# Reading the interface between a minibinder and a MarR regulator

The surface this binder covers is a largely helical stretch of a MarR family transcriptional regulator from Bacillaceae, rich in leucine, isoleucine and tyrosine and dotted with charged groups. The binder has 71 residues, forming a long N-terminal loop and three helices.

Target sequence: MKIELGITYPQYLVLLVLWEKEKISVKGLGEELYLDSGTLTPVLKRLEERGLIIRERSKEDERSVIITLTTEGNEFKEKVTLIPNAVFDKTGCNEEEIQSYNKSIRNLLNMLTSEQ

Starting binder: HHFFAFYFLPFFGLPASTFKDISKVLNSKLAKKARKELKKIFKKMLKNFSEEEADKIIDEMLDWMIESLNQ

Here is the predicted structure of the unmutated complex.
């Protein structure tokens, strides 16, 4: 079963951060995602063109660009979250199992990167 | 442009940082080992899907993550 959202994976990651924080500077977003501004700028431009985000200079520091969600950007979260209920039952995973799998993934990633 | 497929719904509850760190490791020298080990974990999360469906979902998700970052 496949449902098309019309966004790329980097765009999805940006939205995930914004759905949690609602606003963030471009610098802060790059730190969260480990992406430089050259990679982020095209992603943010496409999200802005779709009407999902707004980019504005900070009144407190005009060198800083602040990213916020639009009403449509917040509503897009609801489209994404409504589908988990319908498919989530089919996975057979509850919240405890998801947390346990996240811990297993985190442990694996830490182990792989610490062996460098 | 690539699109998000709802094959990733079992991972909806995962934090953005986890998805980001997965992608970073998949684009490193550790990619082959990481993919193999991650696939074992994701198969357990998709236990109510057939093995064929689970394999397809996992491969499409991992390919989507790798492909989108290598543009």
């Amino acid at each position: 079963m496949k449902i098309e959202l019309g966004i790329t994976y980097p765009q999805y990651l940006v939205l995930l951060v914004l759905w949690e924080k609602e606003k963030i500077s471009v610098k802060g977003l790059g730190e969260e995602l480990y992406l430089d501004s050259g990679t982020l700028t095209p992603v943010l431009k496409r999200l802005e063109e779709r009407g999902l985000i707004i980019r504005e200079r900070s009144k407190e520091d005009e060198r800083s660009v602040i990213i916020t969600l639009t009403t449509e950007g917040n509503e897009f979260k609801e489209k994404v979250t409504l589908i988990p209920n319908a498919v989530f039952d089919k996975t057979g995973c509850n919240e405890e199992e998801i947390q346990s799998y996240n811990k297993s993934i985190r442990n694996l990633l830490n182990m792989l990167t610490s062996e460098q | 442009h690539h699109f998000f497929a709802f094959y990733f719904l079992p991972f909806f509850g995962l934090p953005a940082s986890t998805f980001k760190d997965i992608s970073k490791v998949l684009n490193s020298k550790l990619a082959k080992k990481a993919r193999k080990e991650l696939k074992k974990i994701f198969k357990k999360m998709l236990k109510n899907f057939s093995e064929e469906e689970a394999d397809k979902i996992i491969d499409e998700m991992l390919d989507w993550m790798i492909e989108s970052l290598n543009q």

At the outset, binder helix 1 touches the target around Tyr9, Tyr34 and Ile105, helix 2 runs along target residues Tyr101 to Leu112, and helix 3 lies near target Tyr9. Every structure and every change in binding described here comes from a computer model, with nothing measured. Each step alters the best design so far, called the parent, and substitutions always refer to the binder.

## Step 1: F49L

What happens when Phe49, in the loop after helix 2, becomes leucine?

Result: The score is essentially unchanged. Phe49 rests against target Lys90 and Thr91, while the smaller leucine reaches only Lys90. The ring seems dispensable in this setting, but the parent stays.

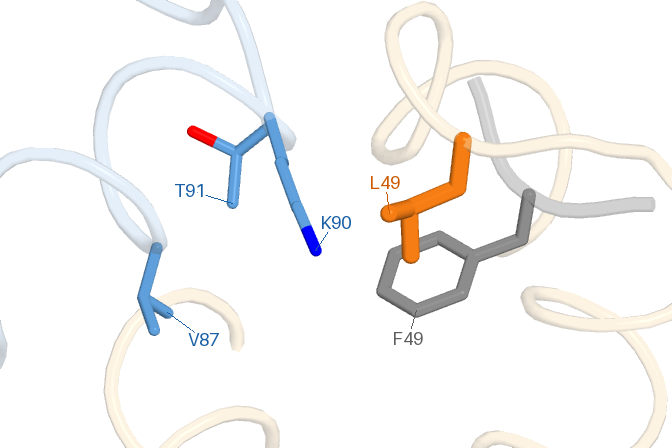
F49L near target Lys90 and Thr91, with the old side chain gray, the new one orange and target residues blue. In every panel, a dashed line is a polar contact in that particular model; only those that persist from model to model count as bonds in the text.

## Step 2: F12Y

How does a hydroxyl on Phe12, in the N-terminal loop, affect the complex?

Result: The calculation has no clear preference. Phe12 has no consistent partner, and the tyrosine settles against target Pro84. An added contact need not bring a predicted gain, and the substitution is dropped.

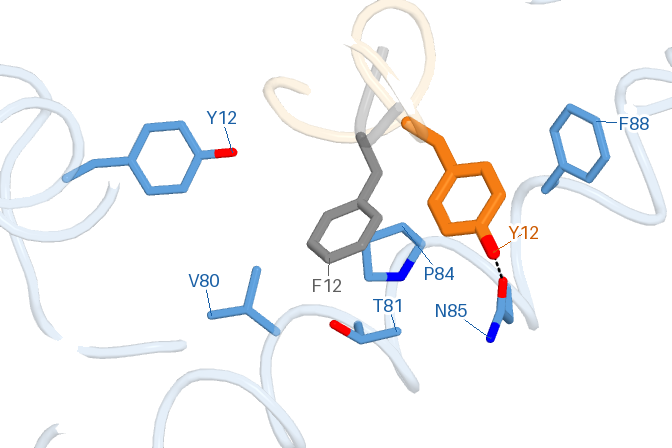
F12Y with target Val80, Thr81 and Pro84.

## Step 3: K24L

What follows from replacing Lys24 in helix 1 with leucine?

Result: Predicted binding stays level, so lysine remains. Both side chains lie against target Tyr34, which suggests that the hydrocarbon stretch of lysine serves that ring about as well as leucine does.

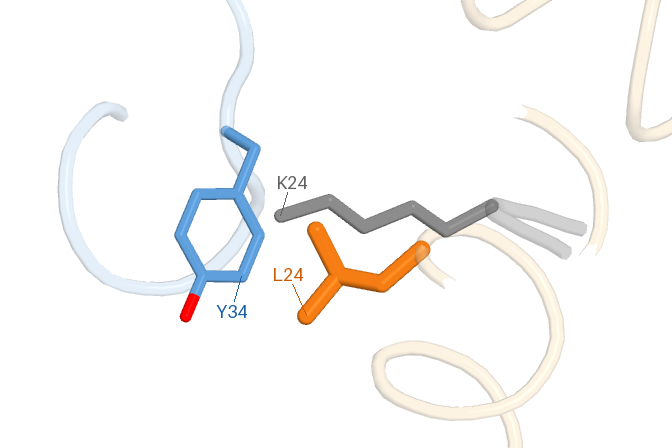
K24L beside target Tyr34.

## Step 4: D21E

What does lengthening Asp21 in helix 1 by one carbon do?

Result: The substitution is neutral by the score and is not kept. Aspartate forms a salt bridge with target Arg106, whereas glutamate only grazes Arg106 and Leu109. Binder Ser17 gains a hydrogen bond to Arg106, and binder Phe19 loses its backbone bond to target Tyr9. The gains and losses may offset each other.

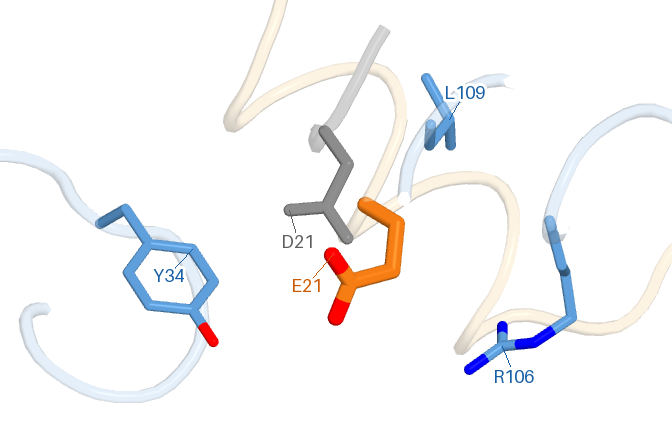
D21E with target Tyr34, Arg106 and Leu109.

## Step 5: M45K

How does lysine fare in place of Met45 in helix 2?

Result: It is predicted to impair binding and is discarded. Methionine lies against target Tyr101, but the model cannot place the lysine variant with confidence. A charge may be unwelcome beside that ring, though there are no reliable new contacts to show it.

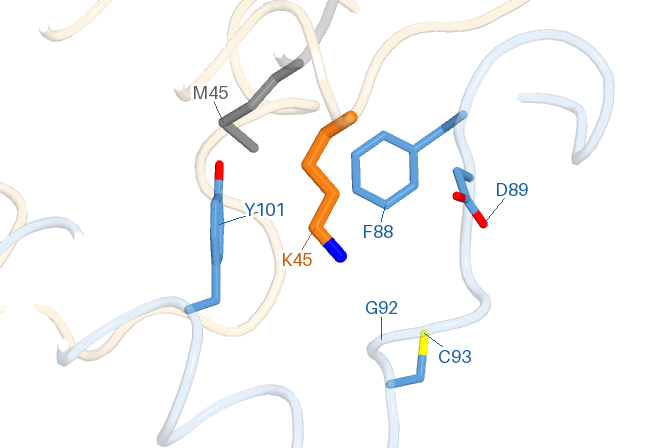
M45K with target Phe88, Cys93 and Tyr101.

## Step 6: F4Q and L14M

What happens when the N-terminal loop receives both Gln4 and Met14?

Result: Predicted stability hardly moves, and the parent stands. Phe4 has no regular partner, and glutamine merely brushes target Lys2 and Ile3. Met14 retains leucine's contact with target Asn102 and adds Ile105, but binder Pro15 and Thr18 lose their hold on Asn102. The effects of the two substitutions cannot be separated.

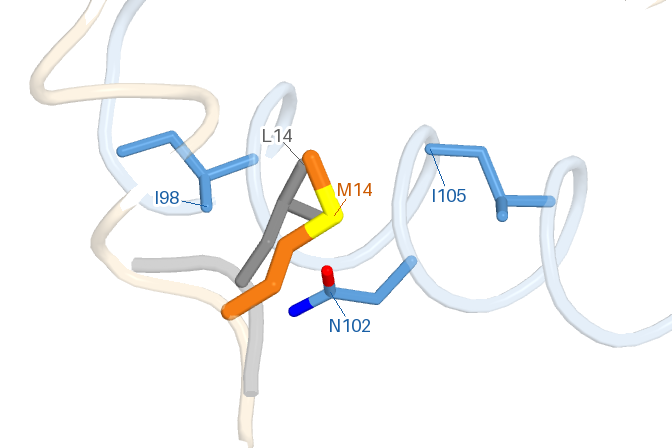
L14M with target Ile98, Asn102 and Ile105.

## Step 7: K20A

What is the effect of trimming Lys20 in helix 1 to alanine?

Result: K20A is predicted to stabilize the complex, and this design becomes the parent. Lysine touches target Glu32, Leu33 and Tyr34; alanine keeps Leu33 and Tyr34. Elsewhere, binder Leu46 meets target Thr91, and the backbones of binder Asn48 and target Lys90 form a hydrogen bond. A small, helix-friendly residue may seat more easily here than a long, charged one.

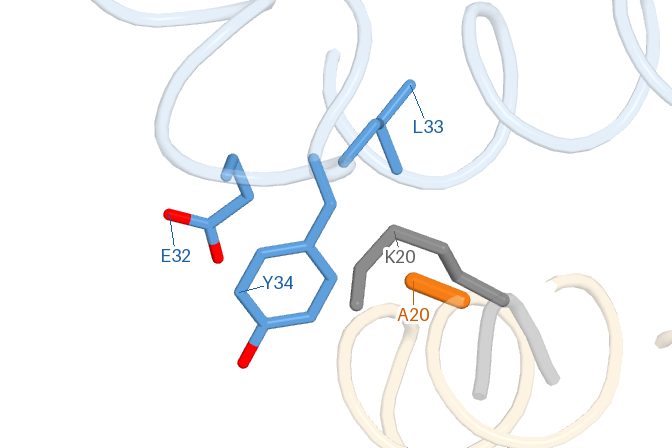
K20A beside target Glu32, Leu33 and Tyr34.

## Step 8: W64E

How does the complex respond when Trp64 in helix 3 becomes glutamate?

Result: The substitution is predicted to improve binding greatly and is carried forward. Tryptophan spans target Thr8, Tyr9 and Tyr12, while glutamate touches only Tyr9. The binder's N-terminal loop rearranges: Phe4 forms a backbone hydrogen bond with target Ile7, and Ala5 meets target Ile7 and Tyr12. Some packing is lost elsewhere, including binder Leu38 against target Ile105. Plausibly, the bulky indole takes up room that the loop can use better.

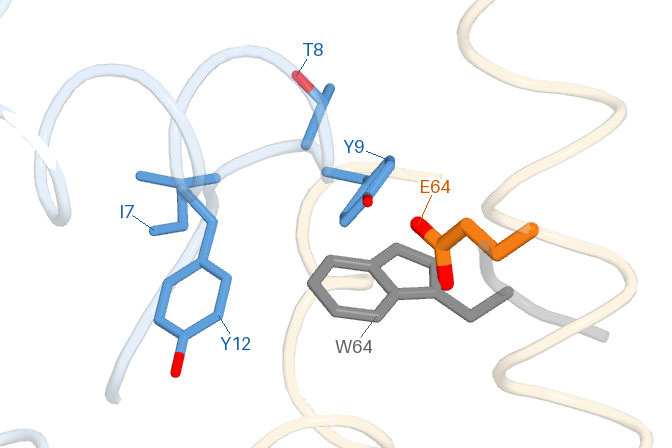
W64E with target Ile7, Thr8, Tyr9 and Tyr12.

## Step 9: F4Q

What does glutamine at loop position 4 do alone, in the current parent?

Result: The calculation disfavors it, so Phe4 stays. The backbone bond to target Ile7 disappears, and glutamine only skims target Glu4. Binder Phe8 and Leu9 also leave target Tyr9 and Ile83, respectively. Unlike in step 6, Phe4 now belongs to an engaged stretch of loop, which may explain the cost.

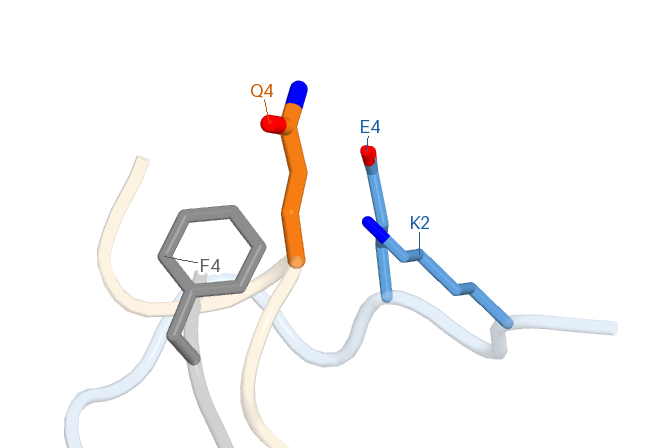
F4Q near target Lys2 and Glu4, with the old binder laid onto the new pose.

## Step 10: L9W

What comes of enlarging Leu9 in the N-terminal loop to tryptophan?

Result: L9W is predicted to destabilize the complex and is set aside. Leucine nestles against target Leu5, Ile83 and Pro84. Tryptophan moves to target Val87 and Thr91, and the binder's pose shifts. The indole is probably too large for the hydrophobic spot that leucine occupies.

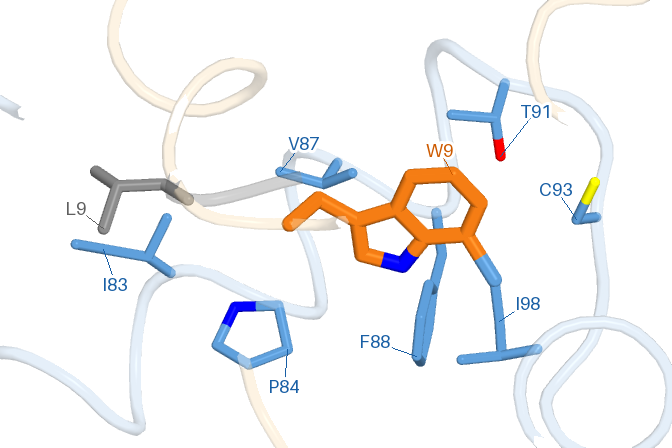
L9W with target Ile83, Pro84, Val87 and Thr91.

## Step 11: L38Y

How does tyrosine compare with Leu38 in helix 2?

Result: It is inferior by the score, and leucine is retained. Leucine leans on target Leu108. Tyrosine touches Ile105 as well and hydrogen-bonds to the target backbone at Ile105 and Leu109, but the binder shifts and its Ala5 and Phe8 leave target Tyr12. Making room for the ring seems to cost more than the new bonds return.

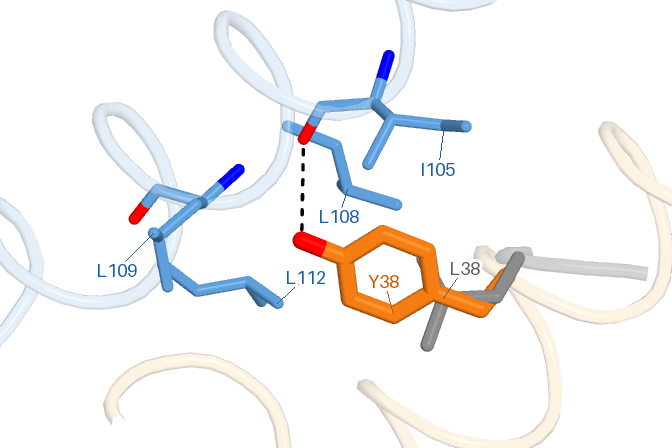
L38Y with target Ile105, Leu108 and Leu109.

## Step 12: T18Y

What happens when Thr18 in helix 1 becomes tyrosine?

Result: The substitution is predicted to impair binding severely and is rejected. Threonine hydrogen-bonds to target Asn102 and presses against Ile105. Tyrosine does neither, lying against target Arg106 instead. Both residues carry a hydroxyl, but the short side chain appears to put it at the appropriate distance while also fitting Ile105.

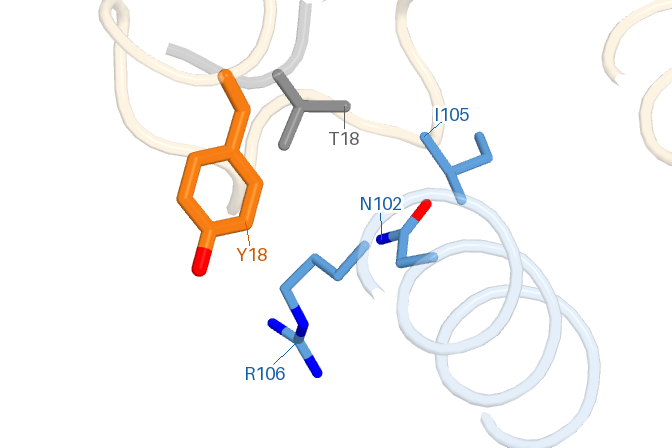
T18Y with target Asn102, Ile105 and Arg106.

## Step 13: M45F

What does an aromatic ring do in place of Met45 in helix 2?

Result: M45F is disfavored by the calculation, leaving the parent in place. Phenylalanine keeps methionine's contact with target Tyr101 and adds Ile98, while the binder's N-terminal loop trades contacts. The local packing does not explain the outcome, though a rigid ring may adapt less well than methionine.

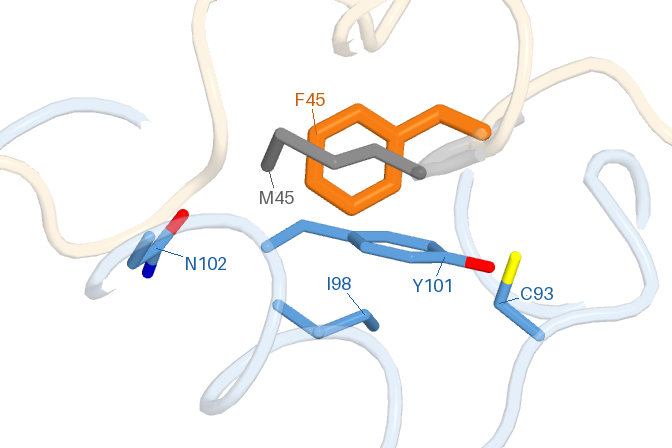
M45F with target Ile98 and Tyr101.

## Step 14: M45E

How does glutamate fare at the same position?

Result: The complex is predicted to be destabilized, so Met45 remains. Glutamate still touches target Tyr101, but neighboring binder Lys44 loses both its packing and its backbone hydrogen bond to that residue. With lysine, phenylalanine and glutamate all disfavored, the site seems to prefer a side chain that is both nonpolar and flexible.

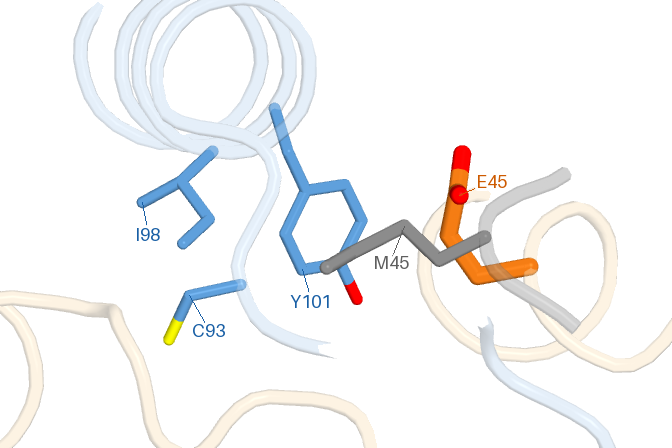
M45E with target Cys93, Ile98 and Tyr101.

## Step 15: F3H and F6N

What follows when two loop phenylalanines become His3 and Asn6?

Result: The score shows little difference, and neither substitution is kept. Phe3 touches target Leu5, whereas histidine scarcely reaches target Glu4. Position 6 leaves target Val87 and Phe88 for Lys2 and a hydrogen bond to the backbone of Ile3. Binder Pro10 picks up target Val87, perhaps compensating for the missing rings.

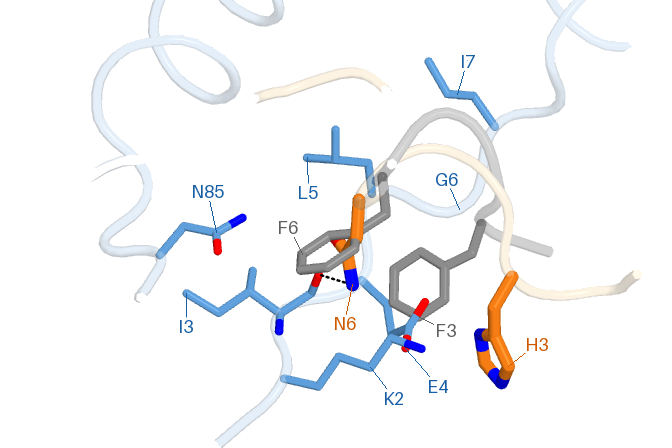
F6N and F3H with target Lys2, Ile3, Glu4 and Leu5.

## Step 16: F19V and A20K

How does helix 1 respond to valine at 19 together with lysine at 20?

Result: The pair is predicted to impair binding and is dropped. Phe19 contacts target Leu13 and Leu16 and bonds through its backbone to Tyr9; valine keeps only Leu16. Compared with alanine, Lys20 keeps target Leu33, exchanges Tyr34 for Val17 and forms salt bridges with target Glu20 and Glu32. These apparently fail to offset the losses. Step 7 also favors alanine over lysine, but valine's share is not isolated.

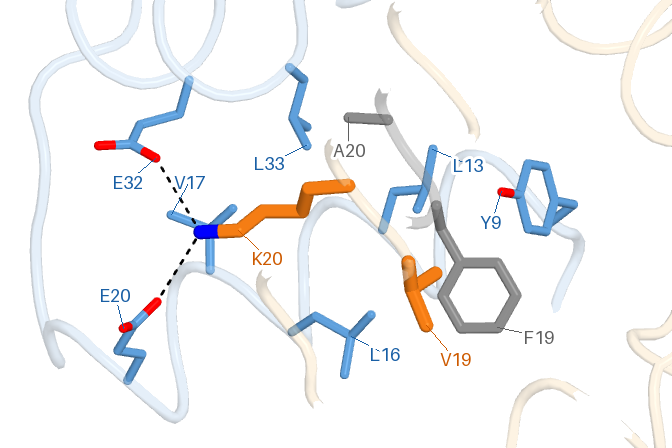
A20K and F19V with target Tyr9, Leu13, Leu16, Glu20 and Glu32.

## Step 17: L30M

What is the effect of exchanging Leu30 in helix 2 for methionine?

Result: The variant is inferior by the score, so leucine stays. Leucine reaches target Leu112, Thr113 and Gln116, while methionine holds only Leu112. A branched side chain may cover this end of the target helix better.

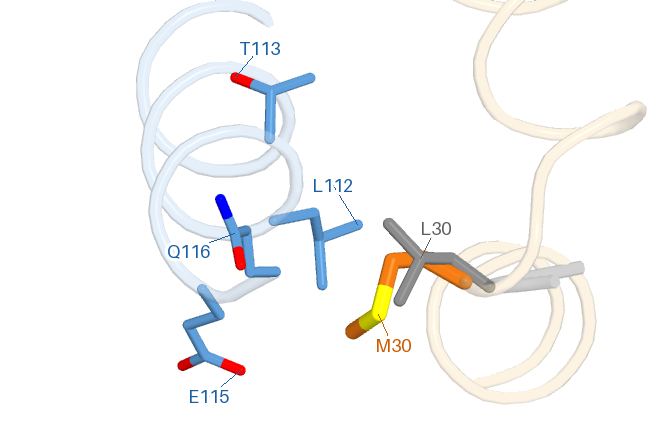
L30M with target Leu112, Thr113 and Gln116.

## Step 18: F3N and F6P

What happens when the loop's Phe3 becomes asparagine and Phe6 becomes proline?

Result: The pair is favored by the calculation and becomes the parent. Position 3 gives up target Leu5 and has no lasting partner. Position 6 moves from target Val87 and Phe88 to Gly6 and Ile7. Binder Ala5 and Tyr7 take over target Val87 and Phe88, respectively, and binder Phe8 gains target Ile7, although Phe4 loses its backbone bond there. Proline may restrain the loop in a useful shape, but neither substitution is tested alone.

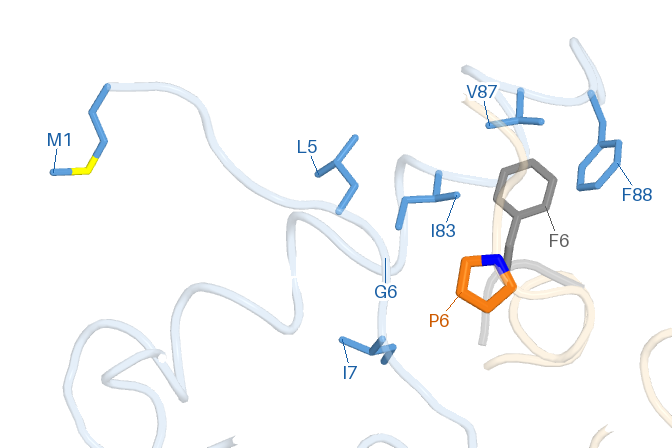
F6P with target Gly6, Ile7, Val87 and Phe88.

## Step 19: F49Y

What does a hydroxyl do on Phe49, in the loop after helix 2?

Result: F49Y is predicted to destabilize the complex and is not adopted. Phenylalanine now lies against target Phe88 and Lys90. Tyrosine keeps Lys90 and hydrogen-bonds to the target backbone at Asp89, but leaves Phe88, and several N-terminal loop contacts lapse. Since leucine is tolerated in step 1, albeit in an earlier parent, nonpolar character may matter more than a ring.

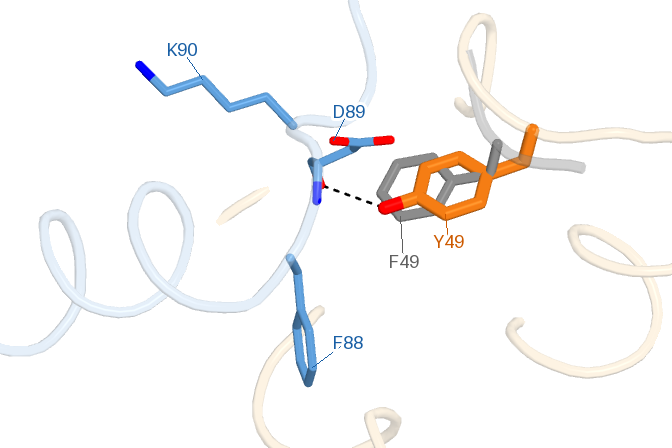
F49Y with target Phe88, Asp89 and Lys90.

## What this target wants from a binder

The best design comes from step 18 and carries F3N, F6P, K20A and W64E. It is far superior to the start by the score, and its interface is predicted with confidence.

Final binder: HHNFAPYFLPFFGLPASTFADISKVLNSKLAKKARKELKKIFKKMLKNFSEEEADKIIDEMLDEMIESLNQ

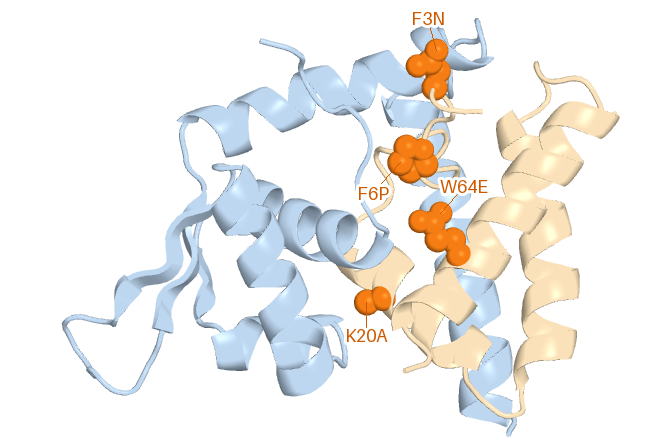
The whole final complex, with the target pale blue, the binder pale orange and side chains that differ from the start as orange spheres.

In helix 1, the predictions favor a short polar residue, Thr18, against target Asn102 and Ile105, and a small one, Ala20, against target Leu33 and Tyr34. Binder Phe19 covers target Tyr9, Tyr12, Leu13 and Leu16, although its ring is never tested separately. Binder positions 21 and 24 tolerate the alternatives tried.

Along helix 2, they favor nonpolar side chains of moderate size: Leu30 at target Leu112, Leu38 at target Leu108 and Met45 at target Tyr101. Just beyond, binder Phe49 suits target Phe88 and Lys90.

In helix 3, glutamate is strongly favored over tryptophan at position 64, probably because it leaves room for the N-terminal loop. That loop does best with Asn3 and Pro6 together, Phe4 retained and Leu9 beside target Ile83. In the final model, its Phe8 and Phe12 also flank target Tyr12.

The predictions argue against large rings at binder positions 9, 18, 38, 45 and 64, a charge at 45, lysine at 20 and tyrosine at 49. On this surface, a new hydrogen bond or salt bridge is not expected to pay off when it displaces packing that already fits.